Antibody Fv variants against DsrE

The target was the DsrE protein from Aquificota: MAKKKVVSIIKSNPFGWKTFEALRQAVGMALDHQVSVVFMRDGVFALTNWNPNLIGVPSFDKSIEALGMLNARIIVNKECLGDRGITKLKDFGVEIEILSKNEICQIINEAEVVITW

The starting Fv, numbered sequentially along each chain, was: VH: QVQLQQSGPRLVRPSQTLSLTCAISGDSVDKNGAFWSWIRQSPSRGLEWLGRTYYFDKWNNDYAVSVKSRITVNPDTSRNQFTLQLNSVTPEDTALYYCARSEIDMDSPLPWLFDYWGQGTLVTVSS VL: QSALTQPASVSGSPGQSITISCTGTSSDVMKSDDVNWYQQHPDKAPKVLLYEVSKRASGVSSRFSGSKSGNTASLTISGLQAEDQADYHCSSKLSFKDVVFGGGTKLTVL

Folding the sequences together gives this model.
């Protein structure tokens, strides 16, 4: 089995290639591993209601929906949302957990693999 | 190569339970990323997705709203198959029933693309 | 009812181009590019023709193309051939837990 606890941290803003690629990799890992995807800092904008296709970036919807189906955790930092005035997230039809810095630190401490983007 | 072999009849009386089986070869019913669906086809309504079962760390089911109160889709890992049970049938349930697979992978997260189909089983609901 | 609407039938002569439409009955249907097309010959199960609006399944001729505008997806078959005579079905995701098919279109090659 070699099933691992993997945390993928998305800190980069979604207006480049990193967010989409991070989500694609997370889907692949979730087929065999316990995956948590954590949005923090400018990464939190990926979960707001905007259209990535307008800037030539593929939509995140399919990857986020697939992560939900694969029972991966999708987590966004509460403080980072507040700091950016974000009060509303796009409805992807899957559970998104809004967690504090301390809760996220514990998830990272329990991880066997940590990947940042 | 994945193959889906259906079994089950045929003629079912109104108010009874329709039961069909789909045997899988070349894949596993508990494969992470695979979805195992039942779809039916009638002249009046065309193709109609009914429901699915799938294993992603635990067994999951999704059912179409139109049949949600009457349908159960169950896996059987020991026989590598999955079944449809549709309770309280009426003549409107007369249709050609298919089982079908769809799959997620990192490059193609397409859970609604049915890439392999069973041969079909015509079920008539009649007195 | 609230589903995908396809014409019941279309026809064309060999060598012509034809288009089959698939229209969502409300703005809540066809919101994503998760639109697939299936070809079904008599007495056979459907097979994948196009996925994600316009991508061809392996082995599918480039004569088959797809597009989408607003609530309507279109399948276009150019250079119509006798073996293209079949039923064509579209599907669209309603949610990550639900999918809907169109009513199907019978293509007759004259």
């Amino acid at each position: 089995m070699a099933k691992k606890k993997v945390v993928s941290i998305i800190k980069s803003n979604p207006f480049g290639w990193k967010t989409f690629e991070a989500l694609r990799q997370a889907v692949g890992m979730a087929l065999d591993h316990q995956v948590s995807v954590v949005f923090m800092r400018d990464g939190v904008f990926a979960l707001t209601n905007w259209n990535p296709n307008l800037i030539g970036v593929p939509s995140f919807d399919k990857s986020i929906e697939a992560l939900g189906m694969l029972n991966a955790r999708i987590i966004v930092n509460k403080e980072c949302l507040g700091d950016r005035g974000i009060t509303k997230l796009k409805d992807f039809g899957v559970e998104i957990e809004i967690l504090s810095k301390n809760e996220i630190c514990q998830i990272i401490n329990e991880a066997e693999v940590v990947i940042t983007w | 190569q994945v193959q889906l072999q259906q079994s089950g009849p045929r003629l079912v009386r109104p108010s009874q339970t329709l039961s069909l089986t789909c045997a899988i070869s070349g894949d596993s019913v508990d494969k992470n990323g695979a979805f195992w669906s039942w779809i039916r086809q009638s002249p009046s309504r065309g193709l109609e997705w009914l429901g699915r079962t799938y294993y992603f760390d635990k067994w999951n089911n999704d059912y179409a709203v139109s049949v949600k109160s009457r349908i159960t889709v169950n896996p059987d890992t020991s026989r590598n198959q999955f079944t449809l049970q549709l309770n309280s049938v009426t003549p409107e349930d007369t249709a050609l029933y298919y089982c079908a697979r769809s799959e997620i992978d990192m490059d193609s997260p397409l859970p609604w693309l049915f890439d392999y189909w069973g041969q079909g089983t015509l079920v008539t609901v009649s007195s | 009812q609230s589903a995908l609407t396809q014409p019941a039938s279309v026809s064309g002569s060999p060598g012509q181009s034809i288009t089959i439409s698939c229209t969502g009955t409300s703005s809540d249907v066809m919101k994503s590019d998760d639109v697939n097309w299936y070809q079904q010959h008599p007495d056979k199960a459907p097979k994948v023709l196009l996925y994600e609006v316009s991508k061809r399944a392996s082995g599918v001729s480039s004569r088959f193309s797809g597009s989408k505008s607003g609530n309507t997806a279109s399948l276009t078959i150019s250079g119509l051939q006798a073996e293209d005579q079949a039923d064509y079905h579209c599907s669209s995701k309603l949610s990550f837990k639900d999918v809907v098919f169109g009513g199907g279109t019978k293509l007759t090659v004259l």

All structures and binding changes described here are a computational model's predictions, not experimental observations.

The first variant combined VH R52→K, VH D107→S and VL D33→S. VH D107 had formed a salt bridge with target R24, while VH R52 and VL D33 only grazed target M69 and K62, respectively. Predicted affinity fell below that of the starting design. No reliable pose emerged, and although serine cannot replace the salt bridge, any of the three substitutions could have contributed.

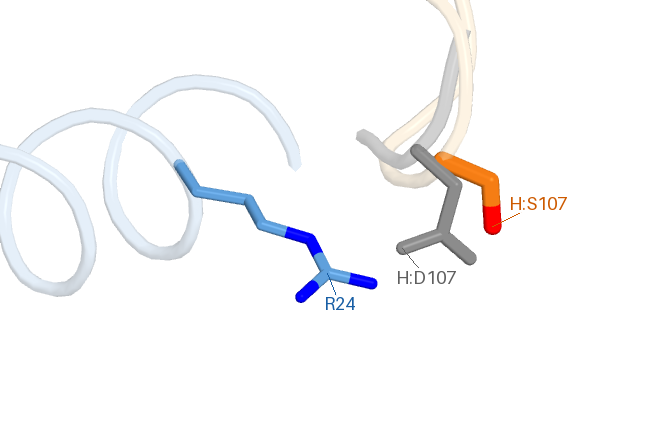
VH D107→S is shown with the old side chain in gray, the new one in orange and target R24 in blue. These views use one predicted model apiece and draw its polar contacts as dashes; the discussion ignores those that don't recur across predictions.

VH M106→Y replaced a methionine that rested against target R24 and G28. This variant was predicted to bind more weakly than the start. Its placement was uncertain, but a rigid ring may suit that helical surface less well than a flexible methionine does.

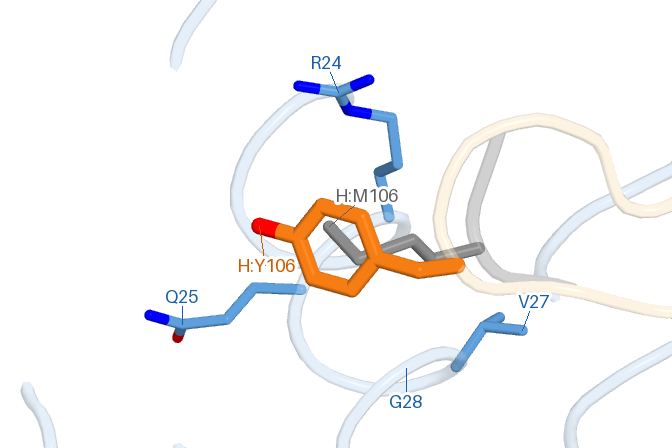
VH M106→Y is shown with target R24, Q25, V27 and G28.

VH D107→E lengthened the acidic partner of target R24 by one carbon. Predicted binding was reduced, and there was no dependable pose to inspect. Since the charge was conserved, the length of the side chain probably mattered too.

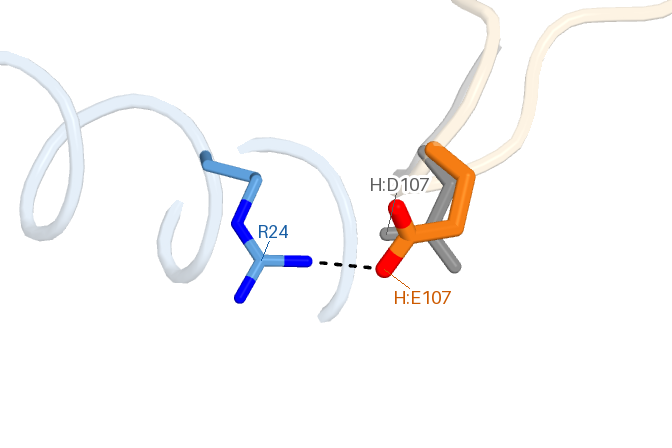
VH D107→E is shown beside target R24.

The next variant joined VH G33→F, VH D107→S and VL K93→P. The glycine had brushed target L31, the aspartate had paired with target R24, and the lysine with target E65. Predicted affinity fell sharply, leaving the start as the current lead. The complex could not be modelled with confidence. Removing two salt bridges, adding bulk at a glycine and constraining a loop with proline were all plausible costs.

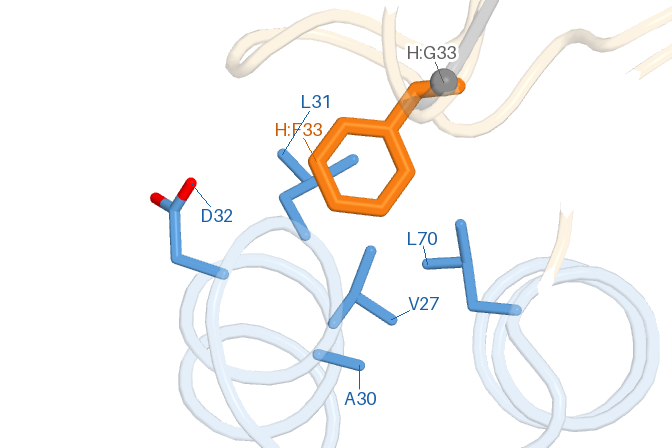
VH G33→F, laid onto the earlier design's pose, is shown with target V27, A30, L31, D32 and L70.

VH F56→A removed a CDR-H2 ring that lay against target M69 and L70, at a position whose backbone hydrogen-bonded to target N71. Predicted affinity rose greatly, and this variant became the current lead. Alanine still contacted target L70, and neighboring VH D57 gained packing and a hydrogen bond with target N71. The ring had probably kept the loop from settling against the target.

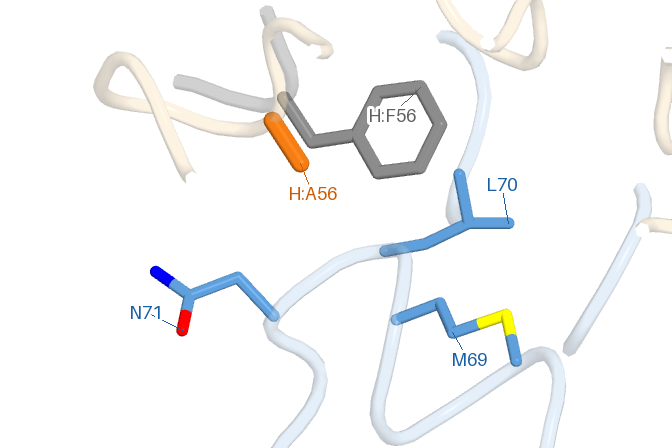
VH F56→A is shown with target M69, L70 and N71.

On that background came VH R52→P, VH D107→E and VL D33→S, at positions that respectively grazed target M69, paired with target R24 and grazed target K62. Predicted binding was reduced. Glutamate kept the salt bridge, but proline and serine made no lasting contact. VH D57 lost its hold on target N71, although VH I104 and W112 gained packing on target L70 and M69. Proline may have distorted CDR-H2, though its effect was not isolated.

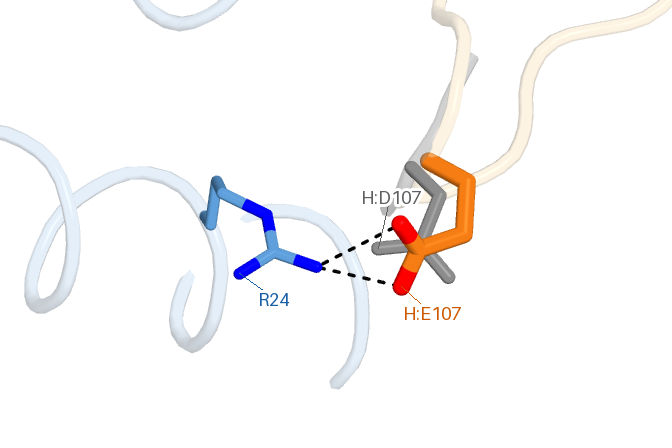
VH D107→E is shown with target R24.

VH D105→T changed a CDR-H3 residue in marginal contact with target V27 and L31. The variant was predicted to bind more tightly and became the current lead. Threonine touched the same residues just as lightly, and VH P109 lost contact with target K62, so the contacts did not explain the gain. Removing a charge beside hydrophobic residues may have lowered the cost of shedding water.

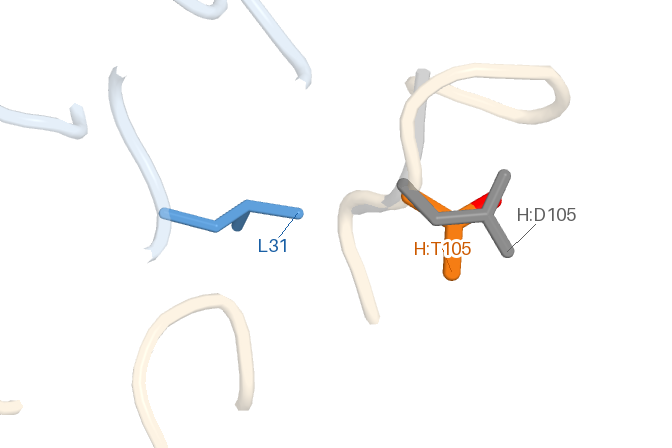
VH D105→T is shown beside target L31.

VH N32→V, D57→L and M106→L were tried together. The asparagine had contacted target L31 and hydrogen-bonded to its backbone, the aspartate had engaged target K3 and N71, and the methionine had covered target R24 and G28. Predicted binding was essentially unchanged, and the current lead was retained. The polar bonds at VH 32 and 57 vanished, and VH L106 made only faint contact. New interactions may have compensated: hydrogen bonds from VH Y54 to the target M69 backbone and from VH N60 to target N71, and a salt bridge from VL D34 to target K62.

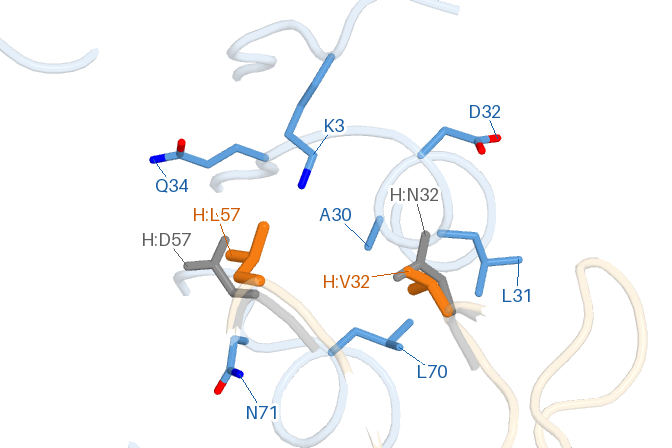
VH D57→L and N32→V are shown with target residues including K3, L31 and N71.

VH W112→Y exchanged a CDR-H3 ring that skimmed target M69. Predicted affinity stayed about level, and the substitution was not kept. Tyrosine lay against target E65 and hydrogen-bonded to it, while VL D34 paired with target K62 and VL K97 reached target M69. Why these added contacts brought no benefit was unclear.

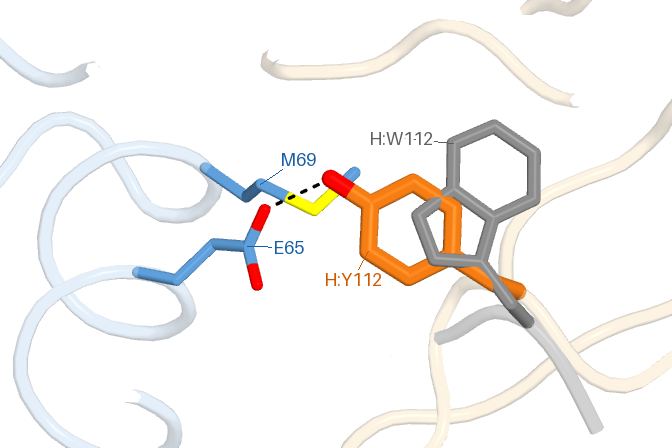
VH W112→Y is shown with target E65 and M69.

Another variant carried VH Y54→A, VH M106→E and VL K93→A. The tyrosine had lightly touched target M69, the methionine had lain on target R24 and G28, and the lysine had paired with target E65. It was predicted to bind far more weakly. Glutamate kept the packing and added a salt bridge to target R24, but neither alanine held a contact, and VL E52 lost its bridge to target K62. One new ion pair apparently could not offset the losses.

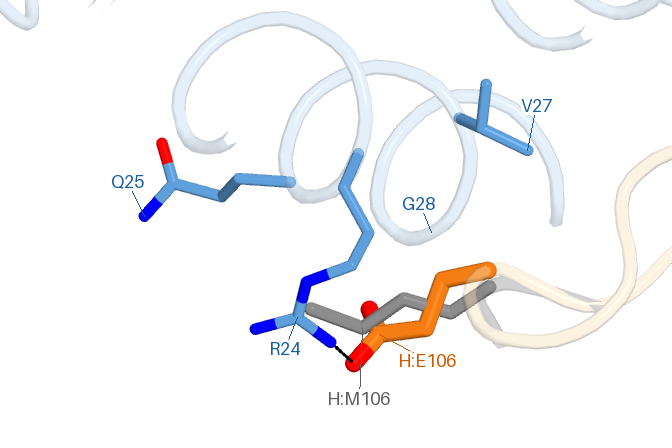
VH M106→E is shown with target R24, Q25, V27 and G28.

VH G33→W placed a large ring in CDR-H1, where glycine had just reached target L31 and L70. Predicted affinity fell steeply. Tryptophan contacted both and hydrogen-bonded to the target L31 backbone, but VH N32, A56 and I104 lost their packing on target L31, L70 and A66, respectively. Despite further new contacts nearby, the ring probably pushed the surrounding loops out of a better fit.

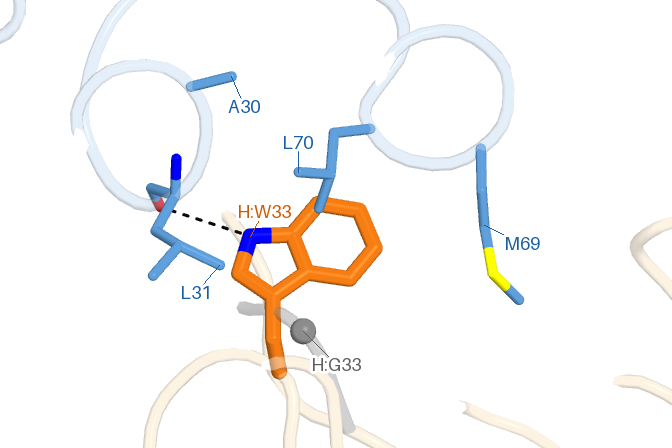
VH G33→W is shown with target A30, L31, M69 and L70.

VH M106→Y was then combined with VL E52→H and VL F96→L. The methionine had covered target R24 and G28, the glutamate had paired with target K62, and the phenylalanine had spanned target E65, G68, M69 and V94. Predicted binding was reduced. Tyrosine kept the methionine's partners, histidine scarcely reached target K62, and leucine contacted only target E65 and G93. Although VL D34 took up a bridge to target K62, the diminished contacts at VL 52 and 96 may have hurt, as may the tyrosine.

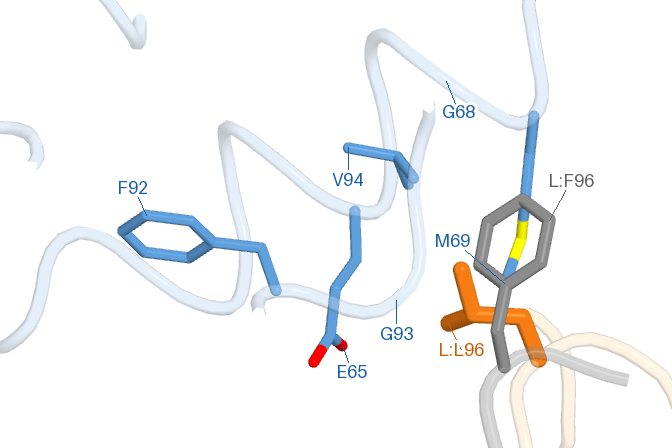
VL F96→L is shown with target E65, G68, M69, F92, G93 and V94.

VH G33→E put an acid in place of the glycine bordering target L31 and L70. The result was a large fall in predicted affinity. Glutamate only grazed target L31, and VH N32 lost its packing there. This hydrophobic spot likely offered a charge no partner and, judging also by tryptophan, accommodated larger side chains poorly.

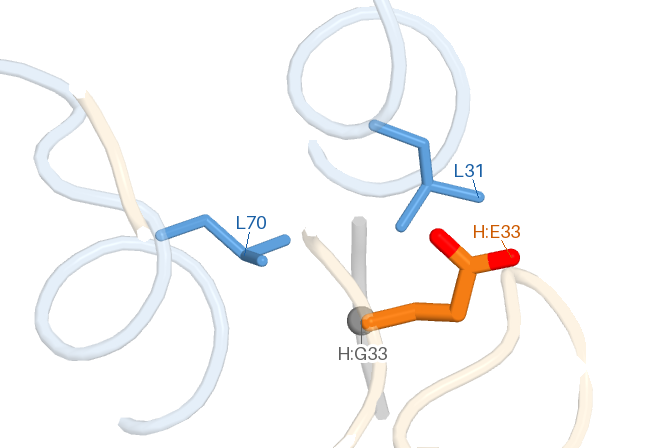
VH G33→E is shown with target L31 and L70.

VH F35→W enlarged a CDR-H1 ring that sat against target M69. Predicted binding was greatly reduced. Tryptophan kept that same contact, so the cause was not evident, though crowding around the target methionine was a possibility.

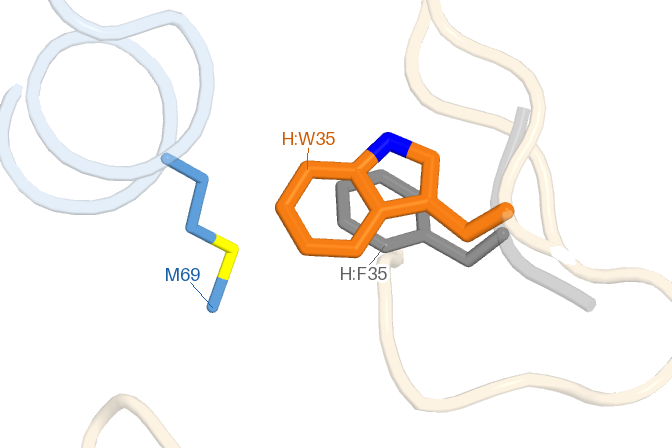
VH F35→W is shown beside target M69.

VH K31→R, F35→L and R52→M came as a set. The lysine had made no stable contact, the phenylalanine had pressed on target M69, and the arginine had brushed it. Predicted affinity rose, making this variant the current lead. VH R31 stayed clear of the target, and VH L35 and M52 touched target M69 only lightly. VH Y54 now packed against that methionine, VH P109 regained target K62, and VH W112 hydrogen-bonded to target E65, while VL F96 left target G68 and M69. Less bulk may have allowed this repacking, but no single substitution could be credited.

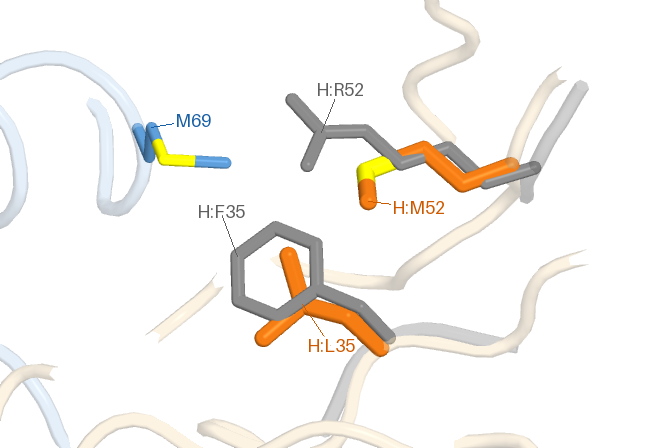
VH F35→L and R52→M are shown with target M69.

VH N32→R, Y54→A and M106→E altered residues that contacted, in turn, target L31, target M69, and target R24 and G28. The variant was predicted to bind much more weakly. Arginine hydrogen-bonded to the backbone of target A30 and L70 but came close to the like charge of target K3. Alanine lost target M69, glutamate again bridged to target R24, and VH L110 came away from target K62. Repulsion and lost packing probably outweighed the new bonds.

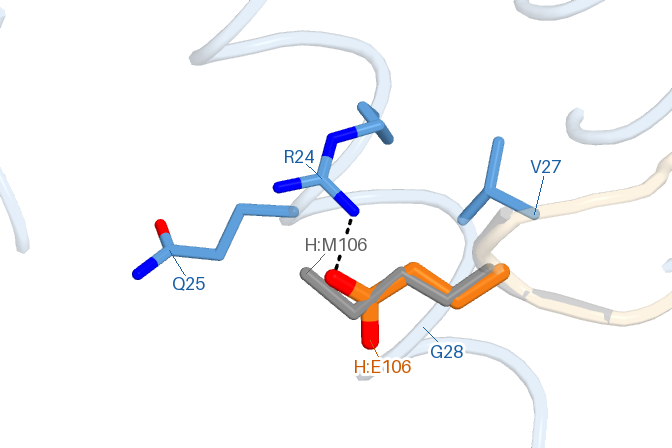
VH M106→E is shown beside target R24, Q25, V27 and G28.

The best design overall carried VH K31→R, F35→L, R52→M, F56→A and D105→T, and was predicted to bind far more tightly than the start, with a confidently modelled interface: VH: QVQLQQSGPRLVRPSQTLSLTCAISGDSVDRNGALWSWIRQSPSRGLEWLGMTYYADKWNNDYAVSVKSRITVNPDTSRNQFTLQLNSVTPEDTALYYCARSEITMDSPLPWLFDYWGQGTLVTVSS VL: QSALTQPASVSGSPGQSITISCTGTSSDVMKSDDVNWYQQHPDKAPKVLLYEVSKRASGVSSRFSGSKSGNTASLTISGLQAEDQADYHCSSKLSFKDVVFGGGTKLTVL

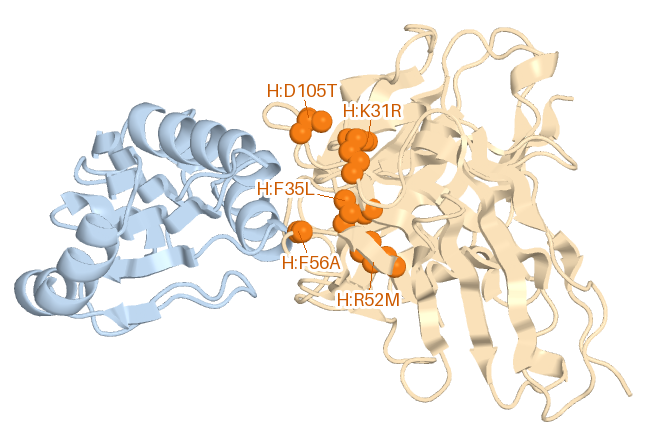
The final complex is shown with the target in pale blue, the binder in pale orange and the side chains that differ from the start as orange spheres.

The predictions favored a hydrophobic center, with VH Y54, A56, I104 and P111 covering target A66, M69 and L70. Salt bridges surrounded it, from VH D57 to target K3, VH D107 to target R24, VL E52 to target K62 and VL K93 to target E65. VH N32 hydrogen-bonded to the target L31 backbone, although it and VH D57 were replaced in one combination at no net predicted cost.

Single substitutions favored alanine over phenylalanine at VH 56, threonine over aspartate at VH 105, methionine over tyrosine at VH 106 and aspartate over glutamate at VH 107. They argued against bulk or an acid in place of VH G33, and against tryptophan at VH 35. Leucine at VH 35 and methionine at VH 52 were supported only in combination, as was keeping VH Y54 and VL E52, K93 and F96. Overall, the predictions preferred uncrowded packing around target L31, M69 and L70, and extra contacts alone were a poor guide to predicted affinity.